The target was an MSP domain-containing protein from Caenorhabditis.

Target sequence: MLITSIKDLLNSQINCSSPHHDLVVYPKWIVFYSDVNYKKPCFVKFFIQNRDRFPVVYTIKSKQKLFKIMDSSCGILQPGEKKTFKLYLLAADDWPLGVNDYVHKHLKLAIENLRIPYNIKPENKLESQTIAKNIWKRSITEWPMERMYTKISVMLEKCE

Starting minibinder sequence: MKEELDILAKYKNLSEKQKAKIEKLFKAYFKRHPEELTLEGMFKLYKRYMDNREILKEFYGIDL

Computed backbone of the complex, before any changes:
């Protein structure tokens, strides 16, 4: 039976498992530059790609409070699917620390993927996000070791 | 391969408490996925955990 919505998901038994590959992340280093000492917000694009021949759910996590992703930080990638994101960097006035505390540091985000059954085919973006959030919440107890991890490396460069 | 030897060295250097924790987790994993209980499957799972120790500690508070 096809699962297209959160209602379908809640009425179904599903089993998740380990992907065969972690996600492609490109570029390997996301680099920000600023000619105004980071006084204005900016963004850099990156993409992720599901290398597996089965669907996965993904989630993107950040401990750094200077970054924002415009879209939802989780969703579903079909086999081979590529998705582009804008990684927003807030203006420095909104950062927890000063510019010199972040420039040239190895900043990181984490991304995870988890293999999901083929019959999960959301009809729209909202259902895709809602299903993904539910699966990630359940994964803590049901599939605690099945996820894969990918580091997203970020660097802020200093402009003179 | 040198990568596989490096992974084994990292496992050998873990404390007995850390090794026991990993063994418990791996046993539970392979109970859910018995078809992956092979030498290759065990190395892949261990490599995943060792390669991601930084992420696990930083983002999830898991310190092996």
């Amino acid at each position: 039976m096809l699962i297209t919505s959160i209602k379908d998901l809640l009425n179904s038994q599903i089993n998740c498992s380990s992907p065969h590959h972690d996600l492609v992340v490109y570029p390997k280093w996301i680099v920000f530059y600023s000619d105004v000492n980071y006084k204005k917000p900016c963004f850099v694009k990156f993409f992720i790609q599901n290398r597996d021949r089965f669907p996965v759910v993904y989630t993107i996590k950040s401990k750094q409070k200077l970054f924002k992703i415009m879209d939802s930080s989780c969703g579903i990638l079909q086999p081979g699917e590529k998705k582009t994101f804008k990684l927003y960097l807030l203006a420095a006035d909104d950062w927890p620390l000063g510019v010199n505390d972040y420039v040239h540091k190895h900043l990181k985000l984490a991304i995870e993927n988890l293999r999901i059954p083929y019959n999960i085919k959301p009809e729209n973006k909202l259902e895709s996000q809602t299903i993904a959030k539910n699966i990630w919440k359940r994964s803590i107890t049901e599939w605690p070791m099945e996820r894969m991890y990918t580091k997203i490396s970020v660097m802020l460069e200093k402009c003179e | 391969m040198k990568e596989e030897l490096d992974i084994l060295a990292k496992y050998k250097n873990l404390s007995e408490k850390q090794k026991a924790k990993i063994e418990k987790l791996f046993k539970a994993y392979f109970k859910r996925h018995p078809e992956e209980l092979t030498l290759e499957g065990m190395f892949k799972l261990y490599k995943r955990y060792m390669d991601n120790r930084e992420i696990l500690k930083e983002f999830y508070g898991i310190d092996l």

All structures and binding effects described here were computed; none was measured.

Design 1 made Y29G, R32H and Y49L in the starting binder, the initial parent sequence. Y29 had hydrogen-bonded to target S18 and touched M145 and E146, R32 had contacted target P144 and paired with E146, and Y49 had rested on target M145. The predicted effect was unfavorable for binding. No reliable binding arrangement emerged, perhaps because the smaller side chains left the target's P144–E146 loop uncovered.

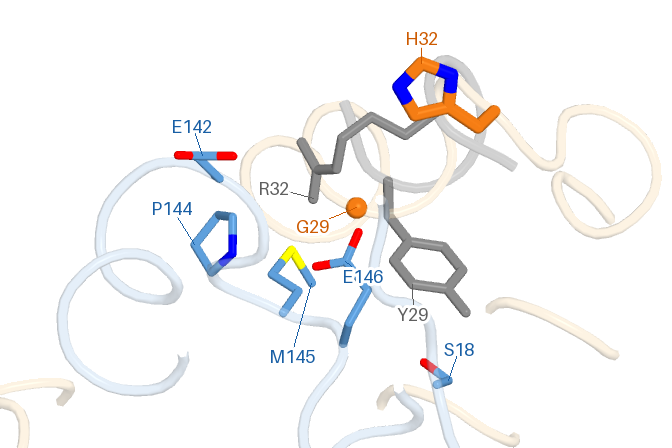
Y29G and R32H overlaid on the parent's pose near target S18, M145 and E146, with old side chains gray, new ones orange and target residues blue. These views use one predicted model apiece and draw its polar contacts as dashes; the text counts only contacts that most of the models share.

Design 2 combined R32L, E54H and E58V. R32 had formed a salt bridge with target E146, and the helix 3 glutamates with target K108. In silico, affinity declined relative to the parent sequence. The binder could not be placed with confidence, plausibly because each mutation removed a complementary charge.

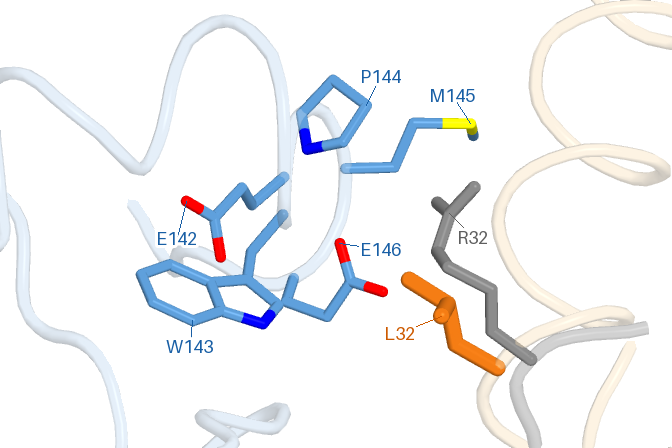
R32L overlaid on the parent's pose near target P144 and E146.

Design 3 introduced I22V, L56Y and E58D. I22 had no steady target contact, L56 had leaned on target Y149, and E58 had engaged target K63 and K108. Versus the parent sequence, this variant was predicted to be the stronger binder, and it became the new parent. Y56 kept the packing on Y149 and added a hydrogen bond to it, which may have outweighed small losses along binder helix 2. D58 retained the K108 salt bridge.

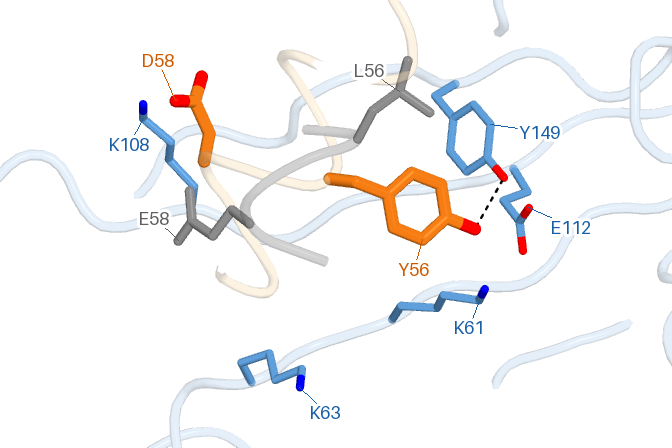
E58D and L56Y with target K63, K108 and Y149.

Design 4 paired R32H with L45F. R32 had bridged to target E146, and L45, in helix 3, had lain against target M145. Modeling suggested that the binder lost much of its affinity. No dependable complex was found. Histidine is short and mostly uncharged, and phenylalanine may have crowded the methionine, so either could have been responsible.

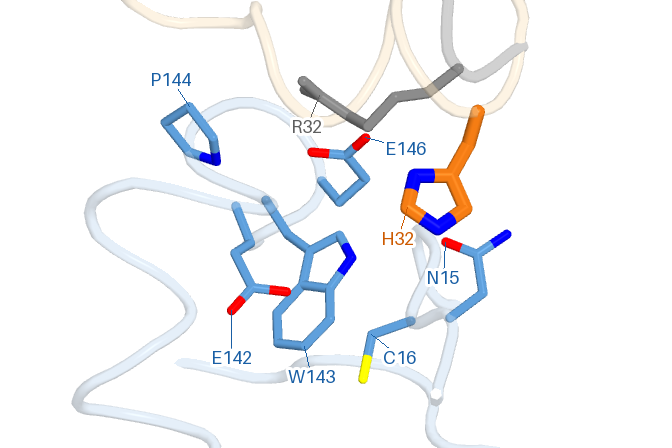
R32H overlaid on the parent's pose near target P144 and E146.

Design 5 made D51T and I55V in helix 3. D51 had no lasting contact, while I55 had touched target Y149. When assessed computationally, the binder far outperformed the parent sequence and replaced it. T51 and V55 both packed on Y149. Binder N52 now hydrogen-bonded to the backbone of target P144 and R147, and binder Y56 to that of target I140. Compact, branched side chains beside the Y149 ring may have let the helix settle into this position.

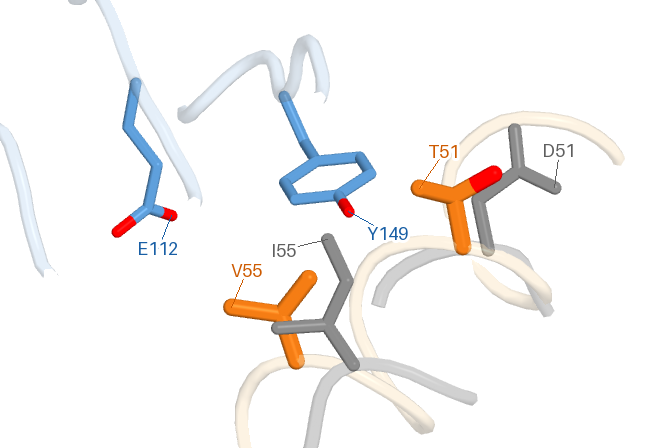
I55V and D51T near target E112 and Y149, with the parent overlaid on the new pose.

Design 6 carried H33Q and F59L. H33, in a binder loop, had touched target S17 and hydrogen-bonded to E146, while F59 had covered target K61, S62, K63 and A110. Following these mutations, the modeled complex showed severely impaired binding. Its geometry was uncertain, but losing rings at separate parts of the interface probably cost packing.

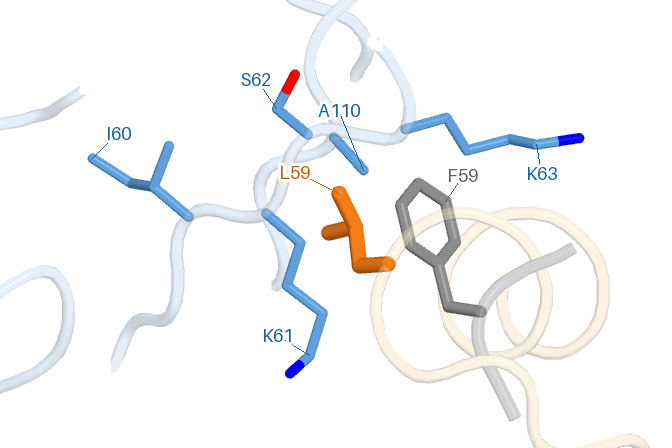
F59L overlaid on the parent's pose near target K61, S62, K63 and A110.

Design 7 combined Y49Q with F59L. Y49 had rested on target M145, and F59 on the target's K61–K63 stretch and A110. The computed effect was strongly unfavorable for binding. Q49 stayed on M145 and hydrogen-bonded to its backbone, but L59 moved toward target K108 and L109, keeping only K63 of its old partners. Binder T51, N52 and Y56 also lost contacts, suggesting that helix 3 had slipped.

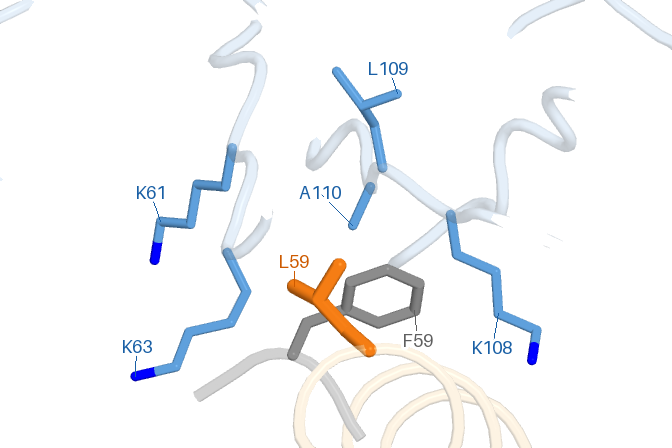
F59L near target K63, K108 and L109, with the parent overlaid on the new pose.

Design 8 made F26H and R32F in helix 2. F26 had only grazed target M145, and R32 had paired with target E146. In silico, affinity fell far below that of the parent sequence. No trustworthy placement resulted. Phenylalanine cannot form the salt bridge, and a polar residue at 26 may have loosened the binder's own core.

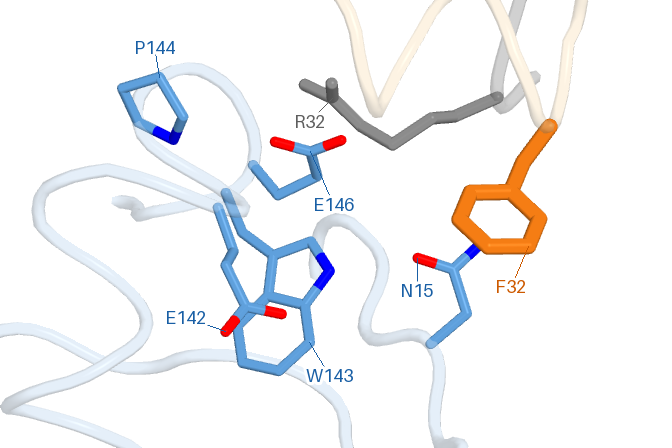
R32F overlaid on the parent's pose near target P144 and E146.

Design 9 introduced N52Y, D58L and F59E. N52 had bonded to the backbone of target P144 and R147, D58 had formed a salt bridge with target K63, and F59 had packed alongside it. Versus the parent sequence, the variant was expected to be a much weaker binder. The model gave no clear arrangement. Added bulk at 52, the lost charge at 58 and an acid replacing the ring at 59 were all plausible causes.

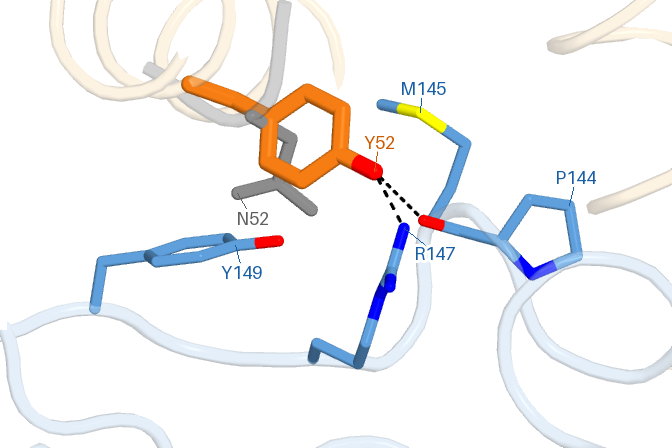
N52Y with target P144, M145, R147 and Y149.

Design 10 made Q18R in helix 2 and M50R in helix 3, where neither residue had consistently touched the target. Modeling suggested that the binder gained affinity, and both mutations were kept. The arginines also stayed off the interface, although binder Y60 gained a hydrogen bond to target K61. Any benefit was presumably indirect.

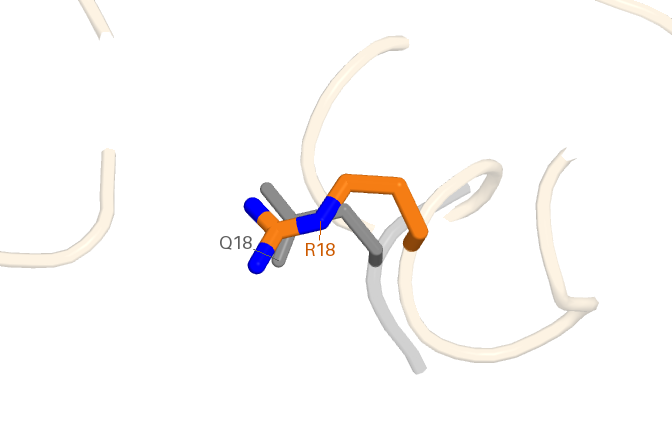
Q18R, with no target residue close enough to be drawn.

Design 11 paired R48Y with F59M. R48 had hydrogen-bonded to target S18 and the backbone of M145, and F59 had covered target K61–K63 and A110. Assessed in the model, the binder fell far short of the parent sequence. Its position was unresolved. Tyrosine probably could not reproduce arginine's bonding, and flexible methionine may have been a poor substitute for a flat ring.

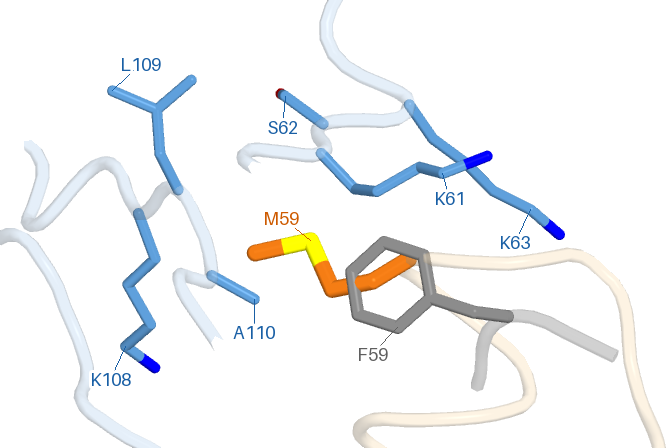
F59M with target K61, S62, K63 and A110.

Design 12 carried Y11E and Y56N. Y11, in helix 1, had no steady contact, whereas Y56 had bonded to the backbone of target S139 and I140 and packed on I140, P144 and R147. After these mutations, the complex showed impaired predicted binding. E11 remained off the interface, and N56 only brushed target Y149. Asparagine was likely too short to fill the tyrosine's site, and new contacts by binder R32, N52 and E54 apparently did not compensate.

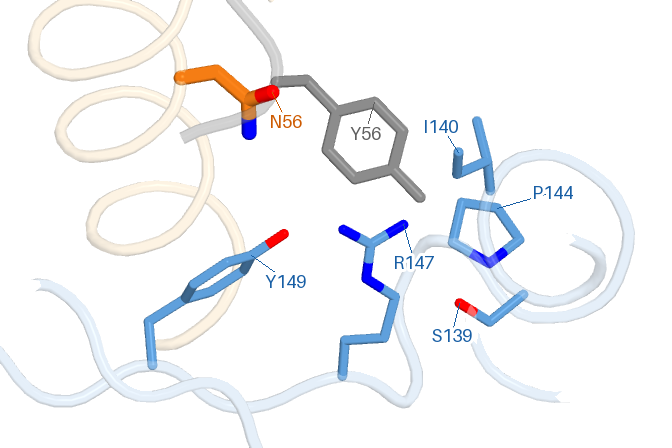
Y56N with target S139, I140, P144, R147 and Y149.

Design 13 made N13G in a loop, E16P in helix 2 and K44R in helix 3. None of these positions had held a target contact. The predicted effect was favorable for binding, and this became the parent sequence. The contacts were unchanged and did not explain the gain. Glycine in a turn and proline near the start of a helix may have suited the binder's fold.

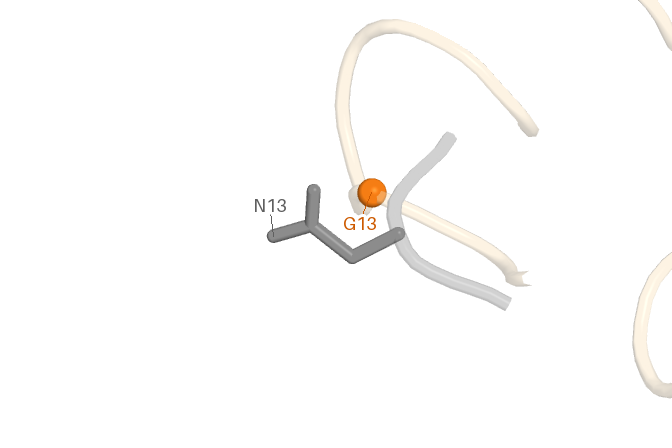
N13G, with no target residue close enough to be drawn.

Design 14 combined K31E, N52L and Y56F. K31 had no regular partner, while N52 and Y56 had hydrogen-bonded to the target backbone at P144 and R147, and at S139 and I140, respectively. In silico, affinity dropped relative to the parent sequence. E31 made no steady contact, L52 touched target M145 and R147, and F56 kept the tyrosine's packing. The backbone hydrogen bonds were gone, suggesting that shape alone was not enough here.

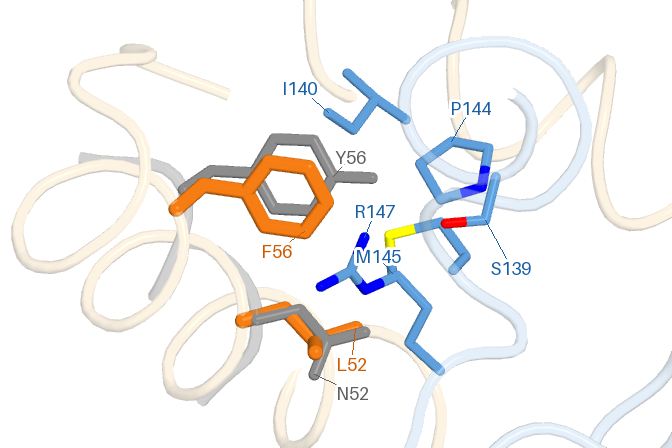
Y56F and N52L with target S139, I140, P144, M145 and R147.

Design 15 made R48I and N52D. R48 had linked target S18 and M145, and N52 had bonded to the backbone of target P144 and R147. Versus the parent sequence, the variant was predicted to bind far more weakly. No convincing complex formed in the model. Neither new side chain normally donates hydrogen bonds, and aspartate may have been repelled by backbone carbonyls.

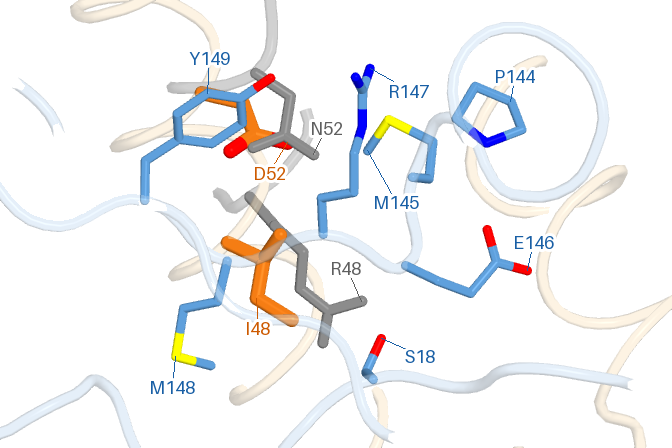
R48I and N52D with target S18, P144, M145 and R147.

Design 16 introduced R32K, Y49L and F59I. R32 had paired with target E146, Y49 had rested on target M145, and F59 had covered target K61–K63 and A110. Modeling suggested a large loss of affinity. The binder shifted: K32 kept the salt bridge, but L49 scarcely reached M145, and I59 left K61–K63 to sit on target A110 and K151. The missing aromatic rings therefore seemed a likelier cause than the lysine.

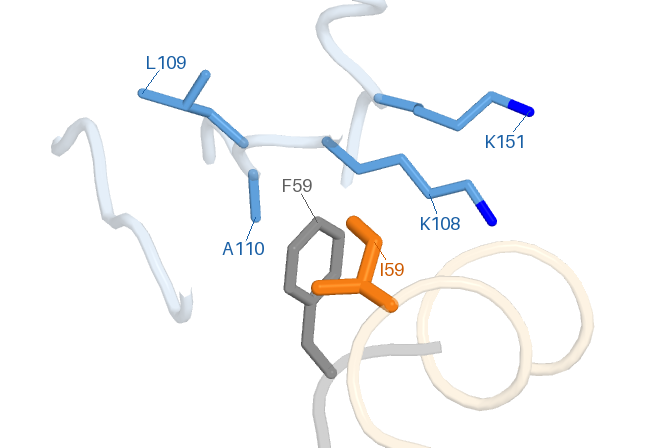
F59I near target A110 and K151, with the parent overlaid on the new pose.

Design 13 was the best overall, with a confidently modeled interface and far better predicted binding than the start. It carried N13G, E16P, Q18R, I22V, K44R, M50R, D51T, I55V, L56Y and E58D.

Its sequence: MKEELDILAKYKGLSPKRKAKVEKLFKAYFKRHPEELTLEGMFRLYKRYRTNREVYKDFYGIDL

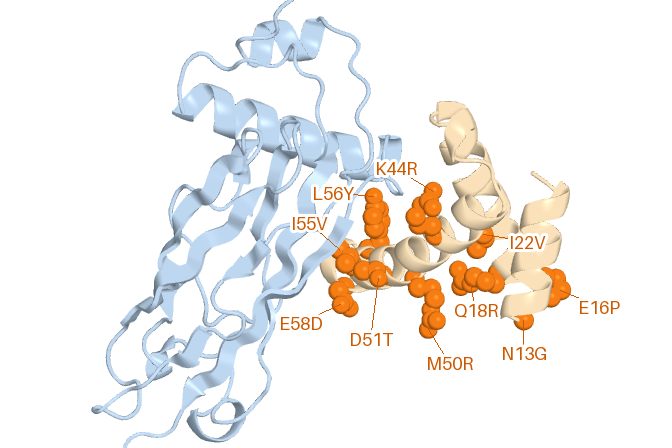
The final complex, with the target pale blue, the binder pale orange and side chains that differ from the start as orange spheres.

The predictions favored a binder that surrounded target M145 with Y29, L45 and Y49, and met target E146 with a positive residue at 32 and histidine at 33. They favored hydrogen-bond donors facing the target backbone: R48 at M145, N52 at P144 and R147, and Y56 at S139 and I140. Target Y149 suited compact side chains such as binder T51 and V55. Nearby, the preferred binder had an acid at 58 for target K63, phenylalanine at 59 over target K61–K63 and A110, and Y60 against target K61, I140 and R147.

The predictions argued against removing the rings at binder 49 and 59, the charge at 32, or the donors at 48, 52 and 56. Because every design changed several residues at once, these preferences were inferences from groups of mutations.